# Fitting an antibody to the helices of ribosomal protein uL29

A helical surface rich in lysine, arginine and glutamate, with leucine and isoleucine among them, poses a chemical problem: how can a binder cover the nonpolar patches without stranding charges away from water? The target here is large ribosomal subunit protein uL29 from the Patescibacteria group, and the binder is an antibody Fv. All structures and binding outcomes are computer predictions, not measurements.

Target sequence: MKGKISEFRAKSISELEREIQELRKDIAKLRLEVKVNPPKDSNMMMKKRKQLAILSTILGEKREIEKLKQNSKED

Starting design: VH: EVQLVQSGAEVKKPGASVKVSCKASGYTFTDFLMHWVRQAPGQGLEWIGGIFPYIGFTIYRRKFQGRVTMTADTSTSTVYMELSSLRSEDTAVYYCARLGLIDGSYWGQGTLVTVSS VL: DVQVTQSPSSLSASVGDRVTITCRSSQSLEDEDDSSTVSWYLHKPGKAPQLLIYEASKRLSGVPDRFSGSGSGTDFTLTISSLQPEDFATYYCMQYYDGEYTFGQGTKVEIK

This is the structural model for those sequences.
Amino acid sequence: MKGKISEFRAKSISELEREIQELRKDIAKLRLEVKVNPPKDSNMMMKKRKQLAILSTILGEKREIEKLKQNSKED
Amino acid sequence: EVQLVQSGAEVKKPGASVKVSCKASGYTFTDFLMHWVRQAPGQGLEWIGGIFPYIGFTIYRRKFQGRVTMTADTSTSTVYMELSSLRSEDTAVYYCARLGLIDGSYWGQGTLVTVSS
Amino acid sequence: DVQVTQSPSSLSASVGDRVTITCRSSQSLEDEDDSSTVSWYLHKPGKAPQLLIYEASKRLSGVPDRFSGSGSGTDFTLTISSLQPEDFATYYCMQYYDGEYTFGQGTKVEIK
């Protein structure tokens, strides 16, 4: 599950958005499972949340770069 | 231009809670995580956690887990950080910040929170 | 939790001196996935912190070339090749690891 920063940076904005949405679904599903069966391994949830944080951070950077390219063209 | 404007100074007693706001402008609010960092008197910078307003996702430093809550209001482009069960050690200047890995950073002006009996 | 320790905690130096600040992480970057990076910040009282170096050695645009970063694994270094009056500040290394930011305790550089 844990990926490298360089691997995530190589992905497109569309790929990152898709992976973030898949991870959101995984977290939501796991949260429901934990409610029904109290957790014996809480590290799985934390690992998924940490990966979501990394993907989201890199997505923001890519969007900023794309916005700067667009502004430069308008000038 | 990116601006982060925080609420004013607070004085609190031990055991109380404080809620600090951070209003963002000059960029697409939901595109970036907003982080909170504090600096106690004579101490270094300490990251508390962050929120991704697009989906309401939060991540907190373990030491603050259970005492901190971060929320975002996309209609006002404002992030809130609430810290409960305050102790004298929580006396600090609290900053909101848009942090990245390769971008420059943008920081609020800071909010002094004083916890004293 | 990752711990990041800077050395020295403070130093006094003259304009023109070469200054070296070290940063040590409790978590080796080379022994793990490429899921972390190291940055260096400059912080003056009453001002927002400024990013200087990202990815251990890359200078942010607009940062003077007297600032350089190096290192890998657990040991990282910020060097100021010729200290200028405006470089009087506190310097922080920061490690981004596993979605979290960890700052070193800071190194105060005083000019004498």

Antibody residues are marked HC (heavy chain) or LC (light chain) and numbered sequentially along each chain; unmarked residues belong to the target. Each round modifies the template, the best design so far.

## Round 1

Problem: What do HC Tyr54Phe and HC Phe57Pro, both in CDR-H2, do together?

Solution: The variant ranks far lower. In the template, HC Phe57 lies against Arg49, Leu52 and Ala53, while HC Tyr54 has no lasting contact. The variant cannot be placed reliably. Proline removes an aromatic surface and constrains the backbone, making it the likelier cause.

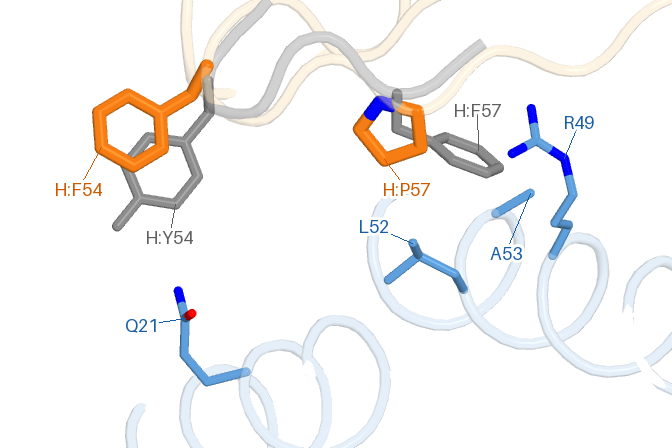
HC Phe57Pro and HC Tyr54Phe are overlaid on the template pose near Arg49, Leu52 and Ala53, with old side chains gray, new ones orange and target residues blue. Here and below, any dashes link polar atoms that lie close in one sampled model; the text counts only contacts that most of the models share.

## Round 2

Problem: How does the design fare with HC Thr28Gln in CDR-H1 and HC Leu101His in CDR-H3?

Solution: The modelled interaction gets much weaker. HC Thr28 only grazes Lys67, but HC Leu101 rests against Ile5, Thr57 and Glu61, and its backbone hydrogen-bonds to Glu61. No dependable binding mode remains. A flat, polar histidine may suit this partly nonpolar patch poorly, though the pairing obscures its share.

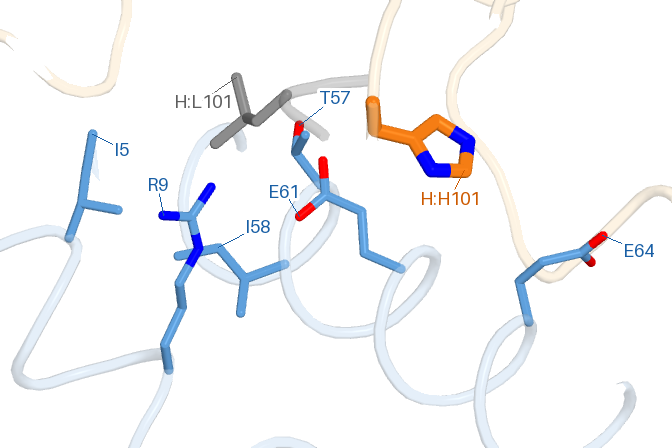
HC Leu101His is overlaid on the template pose near Ile5, Thr57 and Glu61.

## Round 3

Problem: What follows from HC Leu101Ser alone?

Solution: This is predicted to weaken binding greatly. With the leucine that met Ile5, Thr57 and Glu61 gone, the antibody's placement becomes uncertain. Serine could still offer the backbone hydrogen bond, so the missing ingredient is probably nonpolar bulk.

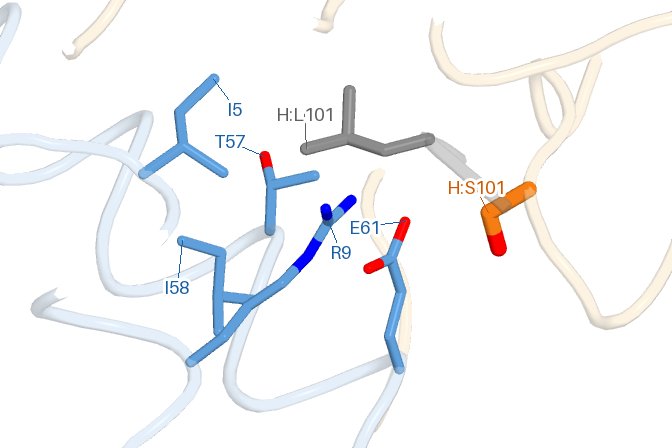
HC Leu101Ser is superimposed on the template pose beside Ile5, Thr57, Ile58 and Glu61.

## Round 4

Problem: What is the effect of HC Ser105Asn in CDR-H3 with LC Leu60Ala in CDR-L2?

Solution: The pair ranks far higher and becomes the template. Neither position holds a steady contact before or after, so direct contacts do not explain the gain. The interface does settle differently: HC Leu101 now meets Ile54 and Ile58, and HC Leu33 moves from Ser56 to Ala53 and Thr57. An indirect effect on loop shape is plausible, but this round cannot assign it to either substitution.

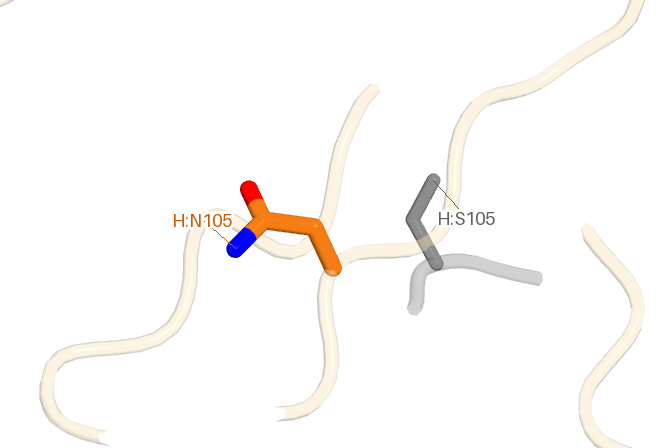
HC Ser105Asn is shown with no target residue near enough to draw.

## Round 5

Problem: How do HC Leu33Trp in CDR-H1 and HC Leu101Lys in CDR-H3 compare with the template?

Solution: They are predicted to be very harmful. HC Leu33 contacts Ala53 and bonds through its backbone to Thr57; HC Leu101 covers Ile54 and Ile58, with backbone bonds to Arg9 and Glu61. The variant finds no trustworthy orientation. Tryptophan may crowd the helix, while lysine would bring a charge to the isoleucines.

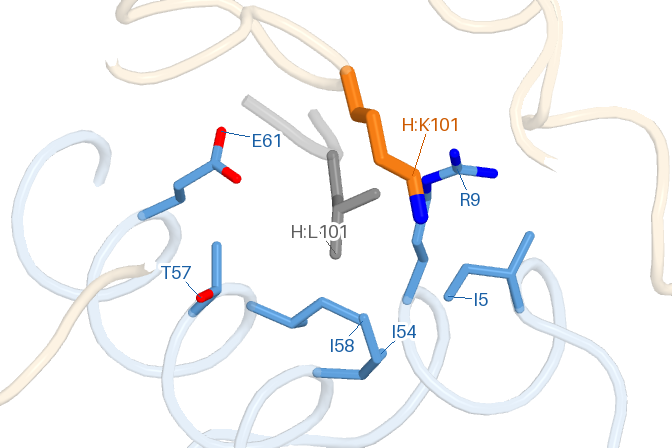
HC Leu101Lys is overlaid on the template pose near Arg9, Ile54, Ile58 and Glu61.

## Round 6

Problem: What does HC Phe57Gly, in CDR-H2, do by itself?

Solution: It ranks far lower. The template's ring lies along Met46, Arg49 and Lys50, and without it the complex has no well-defined arrangement. Arginine and lysine have hydrocarbon stems that, like methionine, offer nonpolar surface. Glycine presumably leaves this uncovered and may also loosen the loop.

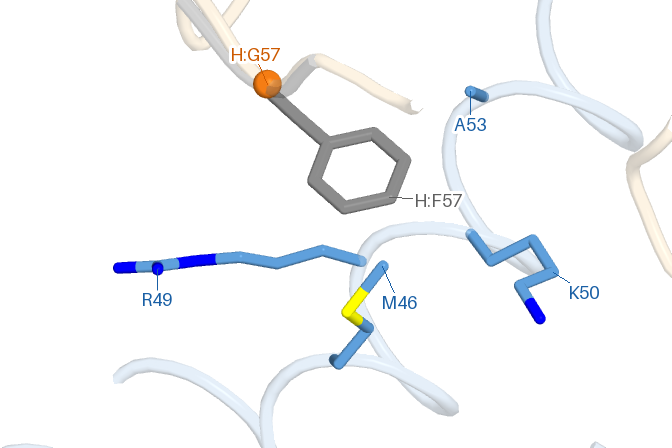
HC Phe57Gly is superimposed on the template pose beside Met46, Arg49 and Lys50.

## Round 7

Problem: What happens with two tyrosines, HC Phe52Tyr in CDR-H2 and LC Asp34Tyr in CDR-L1?

Solution: Predicted binding weakens sharply. HC Phe52 sits against Leu52, Ala53 and Ser56, whereas HC Tyr52 meets Leu32 in a relocated complex. LC Tyr34 loses the aspartate's faint contact with Gly3 and Ile5. The extra hydroxyl on HC Tyr52 may not fit the original patch, but either substitution could drive the move.

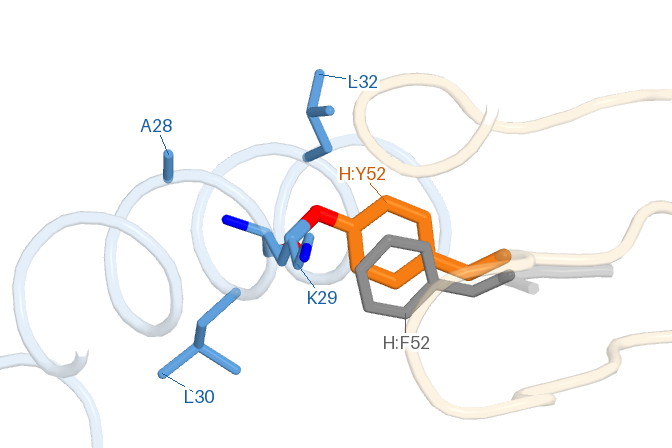
HC Phe52Tyr appears near Ala28, Lys29, Leu30 and Leu32, with the template antibody overlaid on the new pose.

## Round 8

Problem: Where does HC Phe52Asp rank when paired with LC Ser35Phe in CDR-L1?

Solution: It ranks lower. HC Asp52 only brushes Arg24, Leu52 and Ser56, replacing the ring's fuller contact with Leu52, Ala53 and Ser56. LC position 35 has no lasting partner in either form. Lost nonpolar contact is the simplest reading.

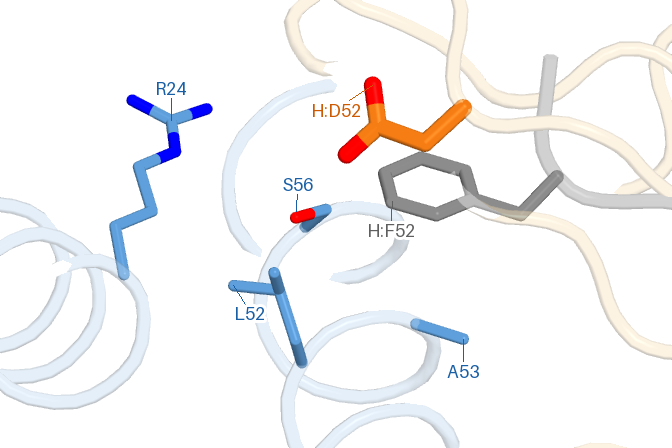
HC Phe52Asp is shown with Arg24, Leu52, Ala53 and Ser56.

## Round 9

Problem: What results from HC Ile55Arg in CDR-H2 plus LC Asp31Tyr in CDR-L1?

Solution: The modelled interaction becomes far weaker. HC Ile55 leans on Arg49 and Leu52, with a backbone bond to Arg49, while LC Asp31 just reaches Lys4. The variant has no reliable placement. Repulsion between the new arginine and Arg49 is one possible cause.

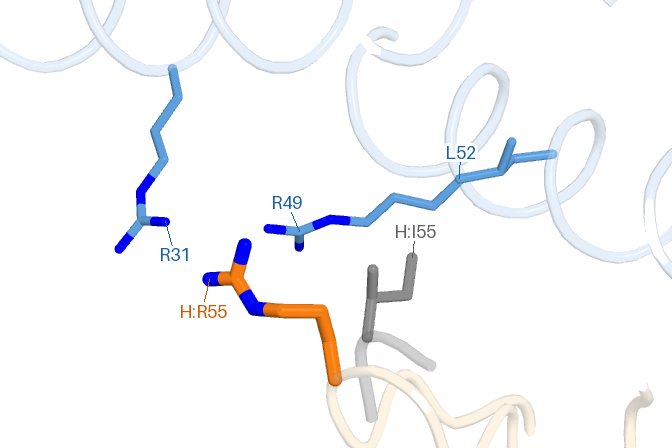
HC Ile55Arg is overlaid on the template pose near Arg31, Arg49 and Leu52.

## Round 10

Problem: How does the single substitution HC Gly104Ser, in CDR-H3, fare?

Solution: It is predicted to strengthen binding and joins the template. Glycine hardly reaches Glu61, whereas serine rests against it and adds a backbone hydrogen bond. Being less flexible, serine may hold the loop's backbone toward the carboxylate. The gain comes even though HC Asp103 now brings its own negative charge close to Glu61.

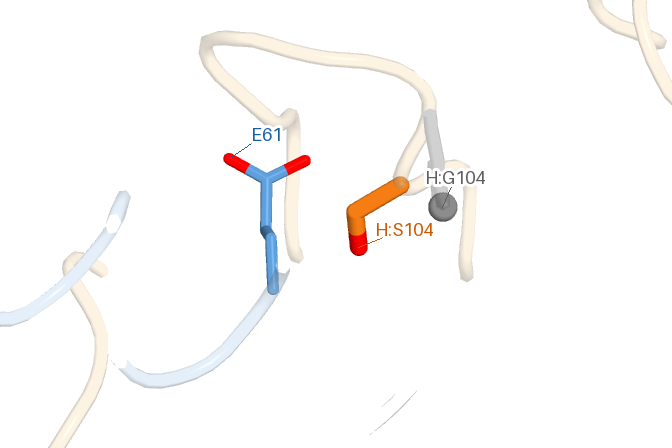
HC Gly104Ser is shown beside Glu61.

## Round 11

Problem: What do HC Leu33Tyr in CDR-H1 and HC Ile102Thr in CDR-H3 change?

Solution: The design ranks far lower. HC Ile102 spans Arg9, Glu61 and Ile65; threonine hydrogen-bonds to Glu61 but gives up the other two. HC Tyr33 keeps Ala53 and reaches Ser56, yet loses its backbone bond to Thr57. The backbone bonds from HC Asp31 to Ser56 and Thr57 also vanish. Both a displaced CDR-H1 and reduced nonpolar coverage may contribute.

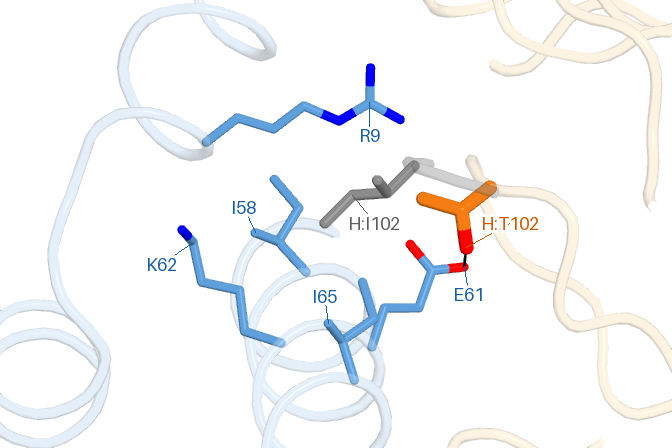
HC Ile102Thr is shown with Arg9, Glu61 and Ile65.

## Round 12

Problem: How does the template respond to HC Tyr27Asn in CDR-H1 and HC Ile55Gln in CDR-H2?

Solution: The pair is predicted to be very harmful. HC Gln55 keeps the backbone bond to Arg49 and the Leu52 contact, trading packing against Arg49 for another hydrogen bond. HC Asn27 loses a marginal contact with Glu64, and HC Ile102 leaves Ile65. These modest changes explain the large drop poorly; HC Tyr27 may help support its loop.

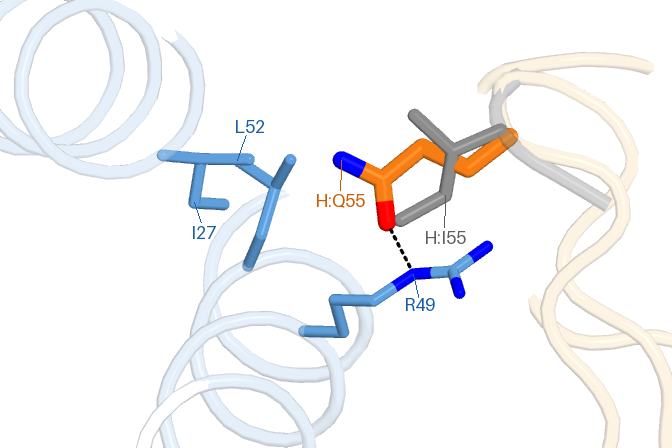
HC Ile55Gln is shown with Ile27, Arg49 and Leu52.

## Round 13

Problem: What comes of HC Phe57Leu in CDR-H2 with LC Asp33Glu in CDR-L1?

Solution: The pair is predicted to be harmless, ranking about the same, and is not carried forward. HC Leu57 covers Arg49 and Lys50 as phenylalanine does, and also reaches Met46. LC Glu33 exchanges the aspartate's hydrogen bond to Ser6 for a glancing contact with Ile5. Unless the effects cancel, HC position 57 seems to need nonpolar bulk more than aromaticity.

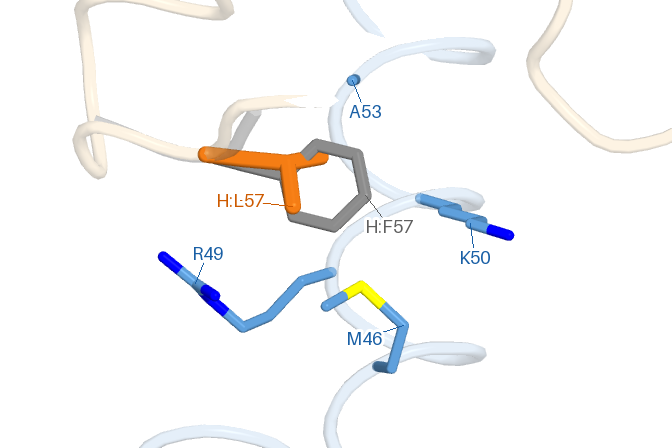
HC Phe57Leu is shown with Met46, Arg49, Lys50 and Ala53.

## Round 14

Problem: What happens when HC Phe32Asn in CDR-H1 accompanies HC Phe52Met in CDR-H2?

Solution: The modelled interaction gets much weaker. HC Phe32 stretches across Thr57, Gly60, Glu61 and Glu64, whereas asparagine meets only Ser56. HC Met52 retains Leu52 and Ala53 but not Ser56, and CDR-H1 loses its backbone bonds to Ser56 and Thr57. The HC Phe32 ring probably seats that loop in the space over Gly60, although methionine may share the cost.

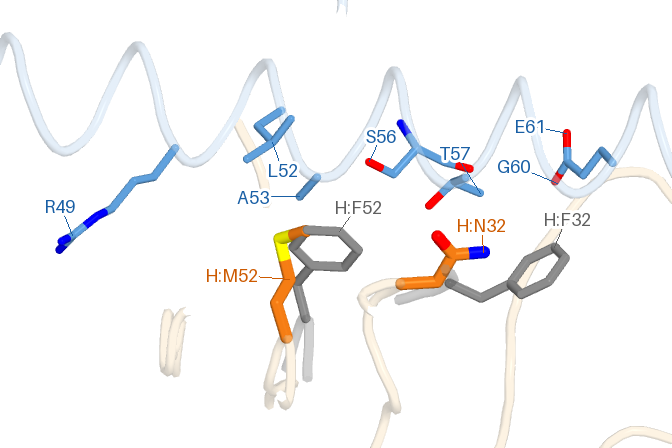
HC Phe32Asn and HC Phe52Met are shown with Leu52, Ala53, Ser56, Thr57, Gly60 and Glu61.

## Round 15

Problem: What do HC Ser104Gly and LC Ala60Leu, which restore two starting residues, do?

Solution: The variant ranks far lower. HC Gly104 loses serine's hold on Glu61, while LC position 60 still lacks a steady contact. The antibody slips toward its starting arrangement, with HC Asp31 leaving Ser56 and Thr57 for a salt bridge to Arg63. Since only HC Ser105Asn remains, it appears insufficient alone, suggesting that LC Ala60 contributes indirectly.

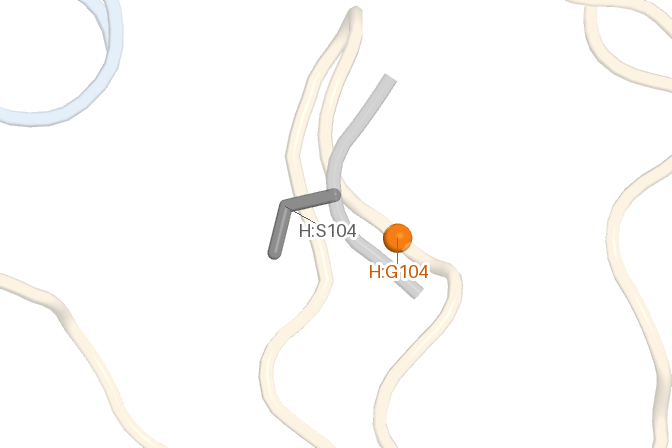
HC Ser104Gly is shown with the template antibody overlaid on the new pose and no target residue near enough to draw.

## Round 16

Problem: How do HC Ile102Tyr in CDR-H3 and LC Asp33Asn in CDR-L1 fare?

Solution: They are predicted to weaken binding greatly. HC Tyr102 keeps isoleucine's partners, Arg9, Glu61 and Ile65, and adds a hydrogen bond to the Arg9 backbone. However, the antibody moves: LC Asn33 loses Ser6, HC Phe32 loses Glu64, HC Leu101 loses Ile54, and HC Asp103 loses its backbone bond to Glu61. Accommodating the larger ring may cost more than the new bond repays, though neither substitution is isolated.

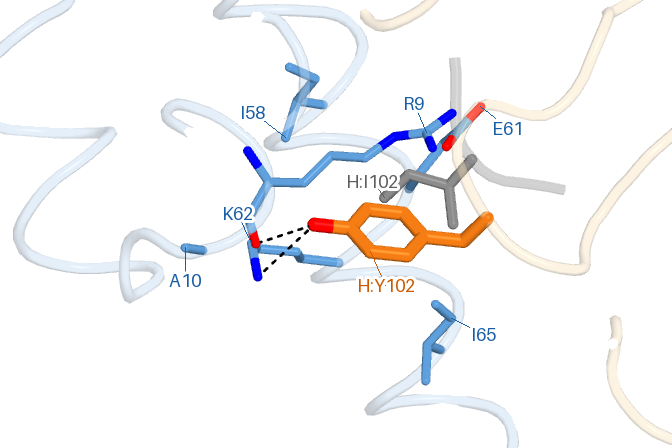
HC Ile102Tyr is shown with Arg9, Ala10, Glu61 and Ile65.

## Round 17

Problem: What does HC Leu101Ser do in the present template?

Solution: It ranks far lower here too. Leucine covers Ile54 and Ile58 and makes backbone bonds to Arg9 and Glu61; serine merely skims Glu61. The antibody repositions, gaining LC contacts with Lys50 but losing the HC Asp31 backbone bonds. Leucine's nonpolar bulk thus appears to anchor both the starting and the present arrangement.

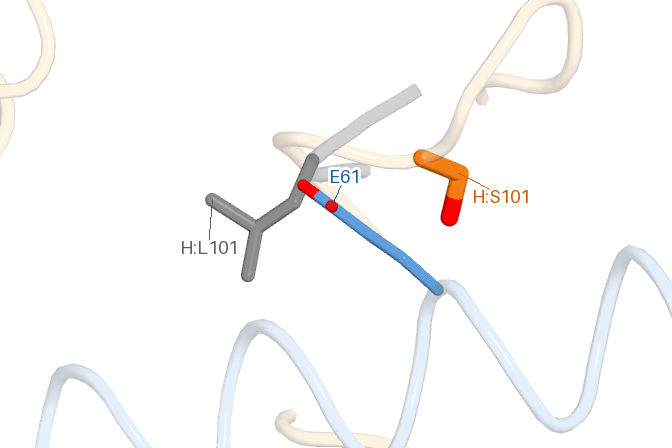
HC Leu101Ser appears beside Glu61, with the template antibody overlaid on the new pose.

## What this target wants from a binder

The best design carries HC Gly104Ser, HC Ser105Asn and LC Leu60Ala. It ranks far higher than the start, and its interface is predicted with confidence.

Final design: VH: EVQLVQSGAEVKKPGASVKVSCKASGYTFTDFLMHWVRQAPGQGLEWIGGIFPYIGFTIYRRKFQGRVTMTADTSTSTVYMELSSLRSEDTAVYYCARLGLIDSNYWGQGTLVTVSS VL: DVQVTQSPSSLSASVGDRVTITCRSSQSLEDEDDSSTVSWYLHKPGKAPQLLIYEASKRASGVPDRFSGSGSGTDFTLTISSLQPEDFATYYCMQYYDGEYTFGQGTKVEIK

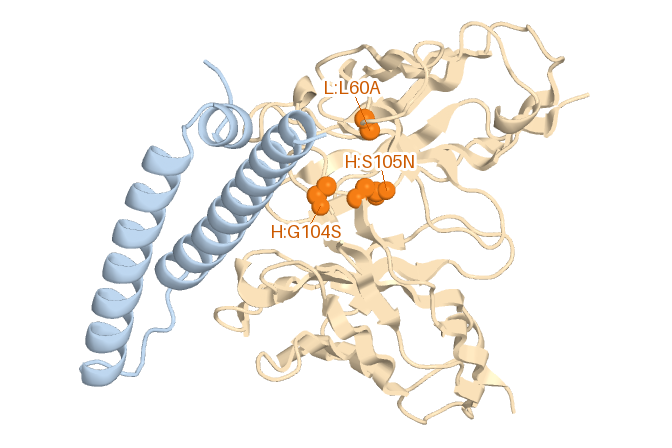
The whole final complex is shown with the target pale blue, the antibody pale orange and side chains that differ from the start as orange spheres.

The predictions favor nonpolar side chains of fitting size along the helix from Arg49 to Ile65. The clearest cases are leucine at HC 101, against Ile54 and Ile58, and phenylalanine or probably leucine at HC 57, along Arg49 and Lys50. Paired substitutions also support, less directly, keeping aromatic HC Phe32 and HC Phe52 and aliphatic HC Leu33, HC Ile55 and HC Ile102.

The favored polar contacts come largely from the antibody's backbone: CDR-H1 bonds to Ser56 and Thr57, and CDR-H3 to Glu61, helped by serine at HC 104. Salt bridges join LC Glu55 to Arg9 and LC Asp98 to Lys50, though no round tests them. LC Ala60 and HC Asn105 are favored as a pair despite lacking steady target contacts.

The predictions argue against putting tiny, polar or charged residues at the nonpolar positions, or fitting larger rings into them. An added hydrogen bond is not expected to compensate when the surrounding packing is lost.